The target is a DUF1687 domain-containing protein from Onygenales.

Target sequence: MFRFHKTLDIITLFHKPSLASSTKALNVLQKASTAIKERSTTSSSGAPLRGSDFELNVTEEPPTADQLSLIMDYMTSSPLASGGIGVGKPGDLVSGATDRPDAIKKLKENADSFIRPVVVDWNNGKAVVATSESAILKLLSEET

Starting antibody Fv, with its heavy (H:) and light (L:) chains each numbered sequentially: VH: QVQLQESGPGLVKPSETLSLTCTVSGFIVSKYDLHWVRQAPGKGLEWLGVIRSSGSTTYNTPFTSRLTISVDTSKNQFSLKLSSVTAADTAVYYCARTFSLVLSHWGQGTLVTVSS VL: EIVLTQSPDFQSVTPKEKVTITCRASQSIEAKLHWYQQKPDQSPKLLIKHGFLPESGIPSRFSGSGSGTDFTLTINSLEAEDAATYYCQQNYGTPDTFGQGTKLEIK

Predicted complex (target, then binder):
């Protein structure tokens, strides 16, 4: 196979199997991964997909504190400046959180406070609270 | 494709001003944080400063009185001016841009020699 | 200013060996530590972001770890092409700073 010794972009789904929205997010990401591997560059919604493969990492574990901090950086950055689609506030990631330090504190106190699903494209600086196919497909689109 | 390329004189006399231009393609200069980094021959990397998308600048402490970083949006370029140069300013100069909050895109570098 | 101290300054290594390079920050920088490879007459190439995250397209033998003050770049089974100088860099505090570099040679 073609890239066994080279690192791909990593996209993580922070998944909760009991949530329909999270299962839908997983299905969208799996379909997109398959389509990109087959060099199909157009999503089902017509939005252009990225031109290169990615590794899909599906985890039921919450992010580490460092990962959470990075996700919040991605969500607050301008899409043009960071290459990301930053939307949301700390309370959208961690239940009851009012700011960054509070989100980190609450996550450390109770891992179940992390709100799923969340989709993160680590290499391209993008993160969304994934509630729709269009949000995920927009995350997968290439930007300058 | 995101690309950056440095240009300017390769030789500058002591006490004069070193002036370099970074020409970019694949992005709009005013939308990103843009950095200059240099490397003296056989030495390590030294961060010089940044101009942010807001237009604000931050310079490394030794350079605050001599360094100017600016953007020309009409030419889609940004530049470095370093005044009152000495032989210690002989280096390869790199322009660089962030992506995902990290300096991921670098120019090829241009050697500037400060000599009489 | 945040000082980054790399170790070792220089190492001569045999192909296929595991190589470990460390970077120590003078204060906690969280995970805002990045690793670069620079070959002679080339610009720096980003290898590892945020202490742990490989840049896309980088050989899988490169990995990074650490948070706070102590960071490690590991090359698992060195290749001849990995002969280069390696730099850590932080963007936690202003000014951005680089480590002094670690030169790897093949021998």
């Amino acid at each position: 196979m073609f890239r066994f010794h080279k690192t791909l972009d990593i996209i993580t789904l922070f998944h909760k199997p009991s949530l329909a929205s999270s299962t839908k997010a997983l299905n969208v990401l799996q379909k997109a991964s398959t389509a990109i591997k087959e060099r199909s560059t157009t999503s089902s919604s017509g939005a252009p997909l990225r031109g290169s493969d990615f590794e899909l990492n599906v985890t039921e574990e919450p992010p580490t504190a460092d990962q959470l901090s990075l996700i919040m950086d991605y969500m607050t950055s301008s899409p043009l400046a960071s290459g990301g689609i930053g939307v949301g506030k700390p309370g959208d990631l961690v239940s009851g959180a009012t700011d960054r330090p509070d989100a980190i504190k609450k996550l450390k106190e109770n891992a179940d406070s992390f709100i799923r699903p969340v989709v993160v494209d680590w290499n391209n600086g993008k993160a969304v609270v994934a509630t729709s196919e269009s949000a995920i497909l927009k995350l997968l689109s290439e930007e300058t | 494709q995101v690309q950056l390329q440095e240009s300017g004189p390769g030789l500058v006399k002591p006490s004069e001003t070193l002036s370099l231009t970074c020409t970019v393609s694949g992005f709009i200069v005013s939308k990103y944080d843009l950095h200059w980094v240099r490397q003296a021959p056989g030495k390590g990397l030294e961060w010089l400063g940044v101009i942010r998308s807001s237009g604000s600048t931050t310079y490394n402490t030794p350079f605050t009185s001599r360094l100017t970083i600016s953007v020309d949006t009409s030419k889609n370029q940004f530049s470095l001016k370093l005044s009152s140069v000495t032989a210690a300013d002989t280096a390869v100069y790199y322009c660089a841009r962030t992506f995902s909050l990290v300096l991921s895109h670098w120019g090829q570098g241009t050697l500037v020699t400060v000599s009489s | 200013e945040i000082v980054l101290t790399q170790s070792p300054d220089f190492q001569s290594v045999t192909p296929k060996e595991k190589v470990t390079i460390t970077c120590r920050a003078s204060q906690s920088i969280e995970a805002k530590l990045h690793w670069y490879q620079q070959k002679p007459d080339q610009s720096p190439k980003l290898l590892i972001k945020h202490g742990f995250l490989p840049e896309s397209g980088i050989p899988s033998r490169f990995s990074g770890s650490g948070s706070g003050t102590d960071f490690t770049l590991t090359i698992n089974s060195l290749e001849a092409e990995d002969a280069a100088t390696y730099y850590c860099q932080q963007n936690y505090g202003t000014p951005d700073t680089f480590g002094q570099g670690t030169k790897l040679e093949i021998k």

Every structure and every effect on binding described here is predicted by computation, not measured.

The first mutant carries L:H50Y in CDR-L2, where the histidine rests against the target's Leu70 (residues without a chain prefix are always the target's). The substitution is predicted to impair binding, so the starting design remains the parent, the design against which a new mutant is judged. The mutant cannot be placed reliably on the target, leaving its contacts unknown. Perhaps the larger ring lacks room against this helix.

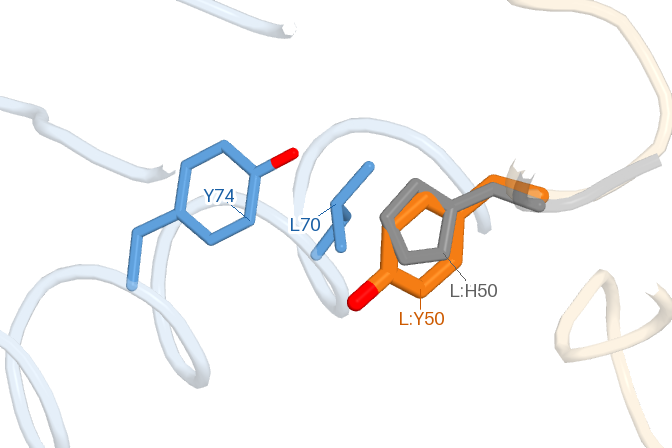
L:H50Y beside Leu70 and Tyr74, with the old side chain in gray, the new one in orange and target residues in blue. Each close-up shows one of several predicted models, with close polar atoms joined by dashes; the text follows the consensus of the predictions, so the two can differ.

In the same loop, L:S56H replaces a serine that lies against Asp9 and hydrogen-bonds to its side chain and backbone. Predicted binding is essentially unchanged, and the parent stays. Histidine still touches Asp9 and bonds to its side chain but loses the backbone bond, while elsewhere L:Lys32 comes near the similarly charged Arg100. One polar partner for the aspartate seems to stand in for another.

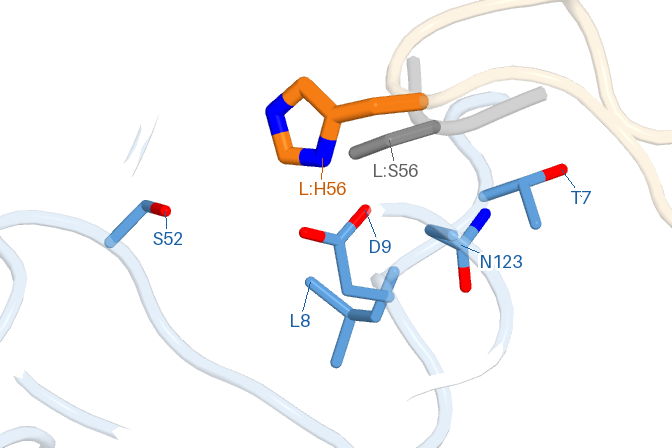
L:S56H with the target's Thr7, Leu8, Asp9, Ser52 and Asn123.

H:Y32F/L:K49N changes two residues that hydrogen-bond to the target's backbone, the CDR-H1 tyrosine at Thr144 and the framework lysine at Asn123. The pair is predicted to impair binding severely and is dropped. No dependable binding mode emerges. Phenylalanine lacks the hydroxyl and asparagine has neither lysine's reach nor its charge, so both bonds may be lost, but the two effects cannot be separated.

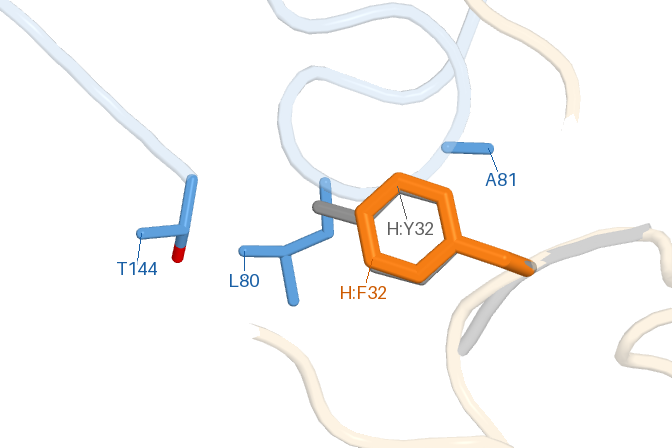
H:Y32F, superimposed on the parent's pose, near Leu80, Ala81 and Thr144.

H:K31N alters a CDR-H1 lysine that leans on Leu80. This is predicted to impair binding, and the lysine is kept. The modelled complex is too uncertain to show why. Lysine does have a long hydrocarbon stem, which may offer the leucine a surface that short, polar asparagine cannot.

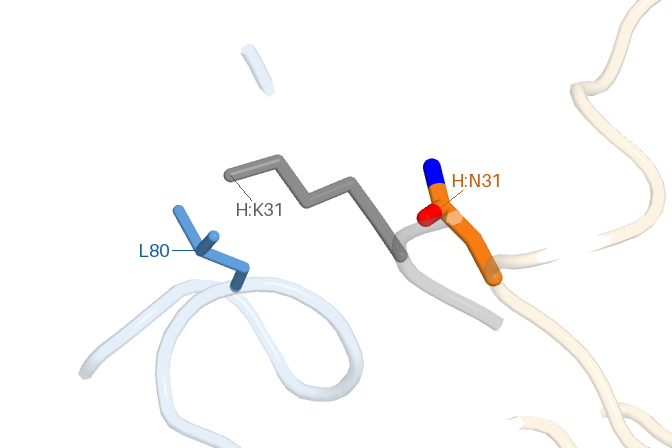
H:K31N next to the target's Leu80.

L:E55A trims a CDR-L2 glutamate that only grazes Thr7 and Asn123. The prediction is impaired binding, so the parent stands. The mutant has no well-defined position on the target, and the glutamate's faint contacts do not explain the loss.

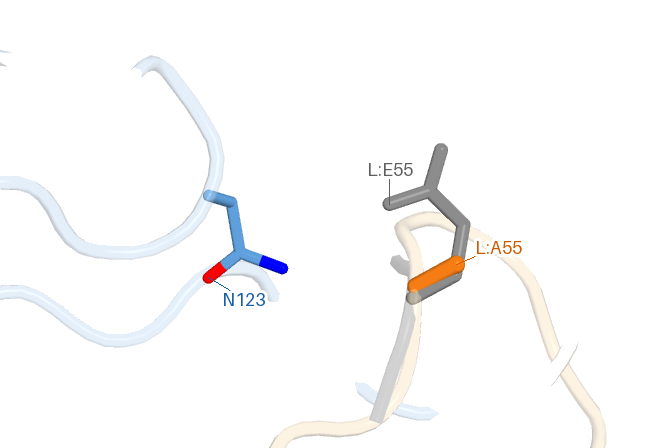
L:E55A next to the target's Asn123.

L:L53Y puts an aromatic ring in place of the CDR-L2 leucine that nestles against Trp122 and Asn123. It is predicted to impair binding and is not kept. With no trustworthy model of the new contacts, one can only suggest that a long, flat tyrosine fits poorly where a compact, branched side chain sat.

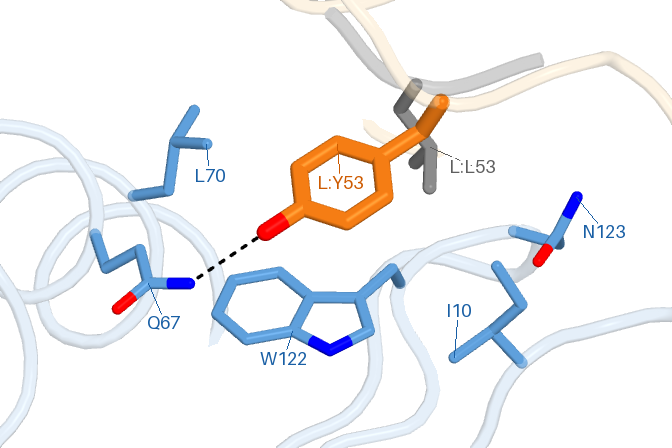
L:L53Y among Ile10, Gln67, Leu70, Trp122 and Asn123.

L:S56R returns to the serine that hydrogen-bonds to Asp9. This substitution is predicted to improve binding, and the mutant becomes the parent. Arginine stays against Asp9, forms a salt bridge with it and reaches Ser52 with a hydrogen bond. It also approaches the positive Arg50, but the added charge pairing and reach apparently outweigh that repulsion.

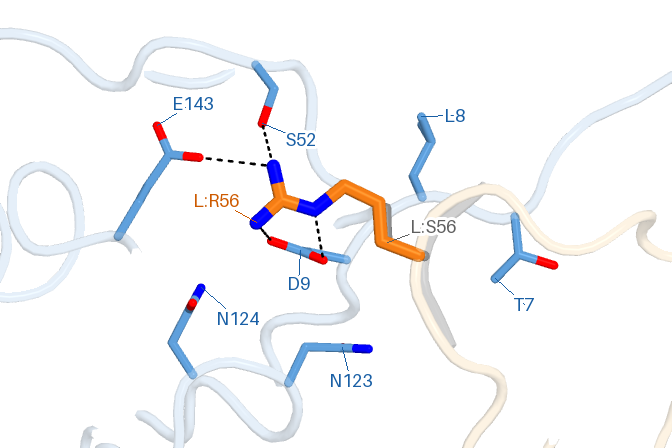
L:S56R with target residues including Thr7, Leu8, Asp9 and Ser52.

On this background, H:K31Y exchanges the lysine beside Leu80 for tyrosine. It is predicted to impair binding and is set aside. Tyrosine still lies against Leu80, so the contacts give no clear reason. Both a smaller polar residue and an aromatic one fall short of lysine here, suggesting that merely touching the leucine is not enough.

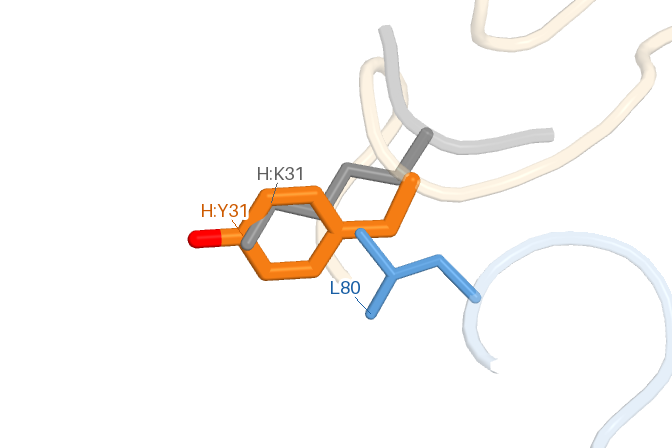
H:K31Y next to the target's Leu80.

H:F99M/L:R56W replaces the CDR-H3 phenylalanine that contacts Gly83, Asn124 and Thr144, along with the arginine that engages Asp9 and Ser52. Together they are predicted to impair binding greatly, and neither is retained. The mutant's placement is unresolved. Tryptophan cannot make the salt bridge and methionine gives up a rigid ring, so either or both could be responsible.

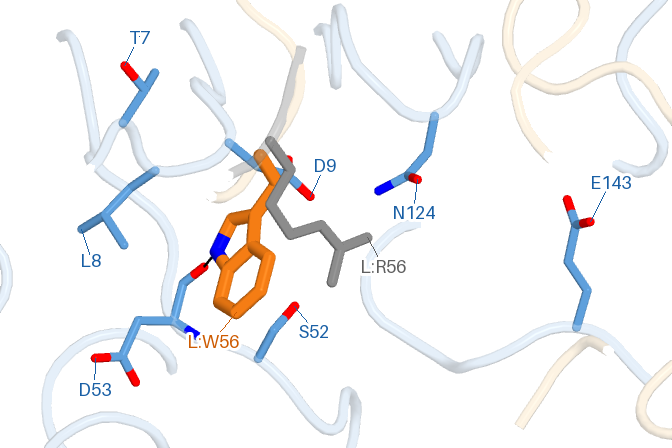
L:R56W with target residues including Asp9, Ser52, Asp53 and Glu143.

H:S53K lengthens a CDR-H2 serine that has no consistent contact with the target. It is predicted to leave binding about the same, so the serine stays. The lysine just brushes Ser77, and probably lies too far toward the rim of the interface to matter.

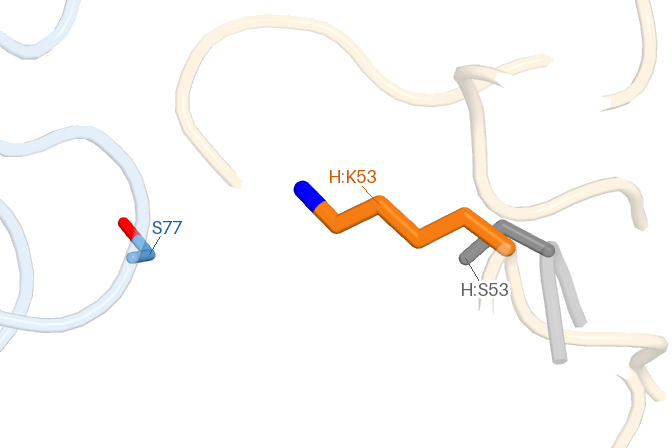
H:S53K near the target's Ser77.

L:K32R changes the CDR-L1 lysine that forms a salt bridge with Asp73 and sits close to Arg100. Although the charge is preserved, the substitution is predicted to impair binding sharply and is discarded. No reliable complex is available to inspect. The bulkier guanidinium group may be unable to meet Asp73 without crowding Arg100, a reminder that lysine and arginine are not always interchangeable.

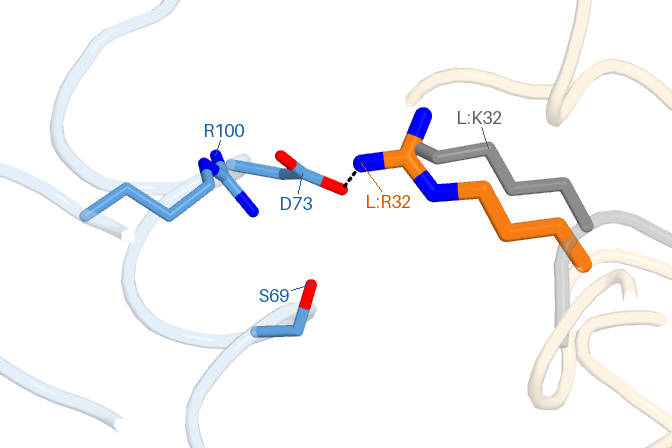
L:K32R with the target's Ser69, Asp73 and Arg100.

L:R56E reverses the charge of the residue paired with Asp9 and bonded to Ser52. A large impairment of binding is predicted, and arginine remains. The new geometry is uncertain, but glutamate would set a negative charge beside the aspartate. That reading fits the single substitutions here: arginine ranks above serine and histidine, and glutamate far below arginine.

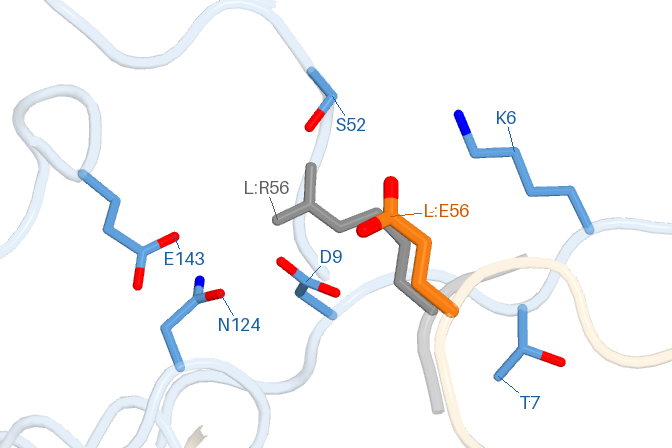
L:R56E with target residues including Lys6, Asp9, Ser52 and Glu143.

L:F52W enlarges the CDR-L2 aromatic residue that sits against Trp122. It is predicted to improve binding greatly and joins L:S56R in the parent. Tryptophan keeps the same partner, while in the framework L:Gly57 gains a backbone hydrogen bond to Thr7 and L:Ile58 now presses against that threonine. The broader ring probably covers Trp122 better and may settle the neighboring stretch of light chain onto the target.

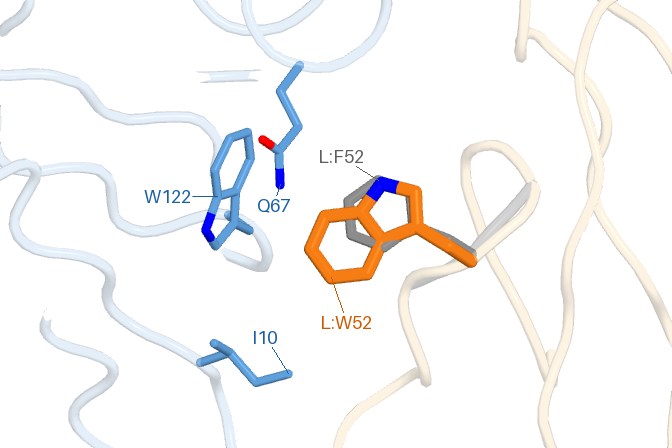
L:F52W with the target's Ile10, Gln67 and Trp122.

H:F99Y/H:S100A alters adjacent CDR-H3 residues. In the parent, the phenylalanine touches Asn124 and the serine hydrogen-bonds to the backbone of Asn123 and Gly125. The combination is predicted to improve binding, and both substitutions are carried forward. Tyrosine keeps the contact with Asn124 and adds a hydrogen bond to it, while alanine trades the serine's bonds for packing against the same asparagine. Relative to the parent, H:Leu101 also gains contact with Tyr74, and L:Leu53 with Ile10. A closer fit may repay the lost bonds, though neither substitution can be credited alone.

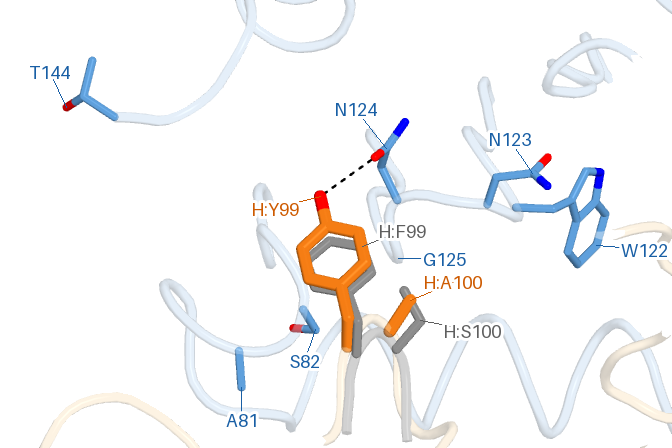
H:F99Y/H:S100A with target residues including Trp122, Asn123, Asn124 and Gly125.

H:Y99P/L:W52Q removes the tyrosine bonded to Asn124 and the tryptophan lying against Trp122. This mutant is predicted to impair binding severely and is rejected. The antibody is modelled in a different pose, with proline only skimming Asp66, Gln67 and Leu70, and glutamine finding no lasting partner. Lost aromatic packing is a plausible cause, as is proline's constraint on the loop, but their shares are unknown.

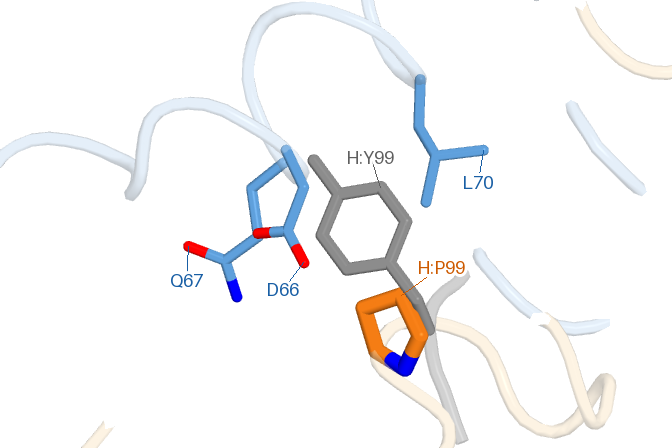
H:Y99P near Asp66, Gln67 and Leu70, with the parent superimposed on the mutant's pose.

The best design of the series is H:F99Y/H:S100A/L:F52W/L:S56R. It is predicted to bind far better than the starting antibody, and its interface is modelled with confidence.

Its sequence is: VH: QVQLQESGPGLVKPSETLSLTCTVSGFIVSKYDLHWVRQAPGKGLEWLGVIRSSGSTTYNTPFTSRLTISVDTSKNQFSLKLSSVTAADTAVYYCARTYALVLSHWGQGTLVTVSS VL: EIVLTQSPDFQSVTPKEKVTITCRASQSIEAKLHWYQQKPDQSPKLLIKHGWLPERGIPSRFSGSGSGTDFTLTINSLEAEDAATYYCQQNYGTPDTFGQGTKLEIK

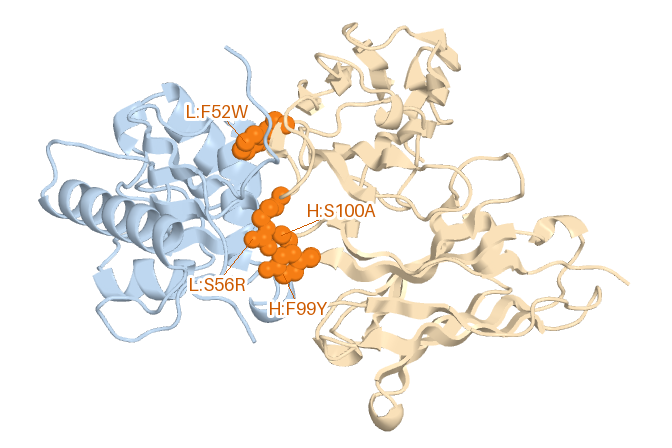
The whole final complex, with the target in pale blue, the antibody in pale orange and the side chains that differ from the start as orange spheres.

Against this target, the predictions favor a binder that relies heavily on CDR-L2 and the framework after it. They prefer a large aromatic residue, L:Trp52, against Trp122, and a long positive one, L:Arg56, reaching Asp9 and Ser52. Nearby, moderate size is favored, with L:His50 on Leu70 and L:Leu53 among Ile10, Trp122 and Asn123. The backbone of L:Gly57, L:Ile58 and L:Ser60 pairs with the target's loop at Thr7 and His5, so the shape of this stretch is probably worth preserving.

Along the target's helices, the models favor lysine specifically at L:32 for the salt bridge to Asp73, and H:Lys31 against Leu80. In CDR-H3 they prefer a hydrogen-bonding aromatic residue together with a small neighbor, H:Tyr99 and H:Ala100, at Asn124, while H:Leu101 supplies packing against Asp73 and Tyr74.

The predictions argue against a negative charge at L:56, arginine at L:32, tyrosine at L:50 or L:53, asparagine or tyrosine at H:31, and alanine in place of L:Glu55, however little that residue seems to touch. On the evidence of double mutants alone, they also caution against losing the ring at H:99 or L:52, and against replacing H:Tyr32 and L:Lys49 together.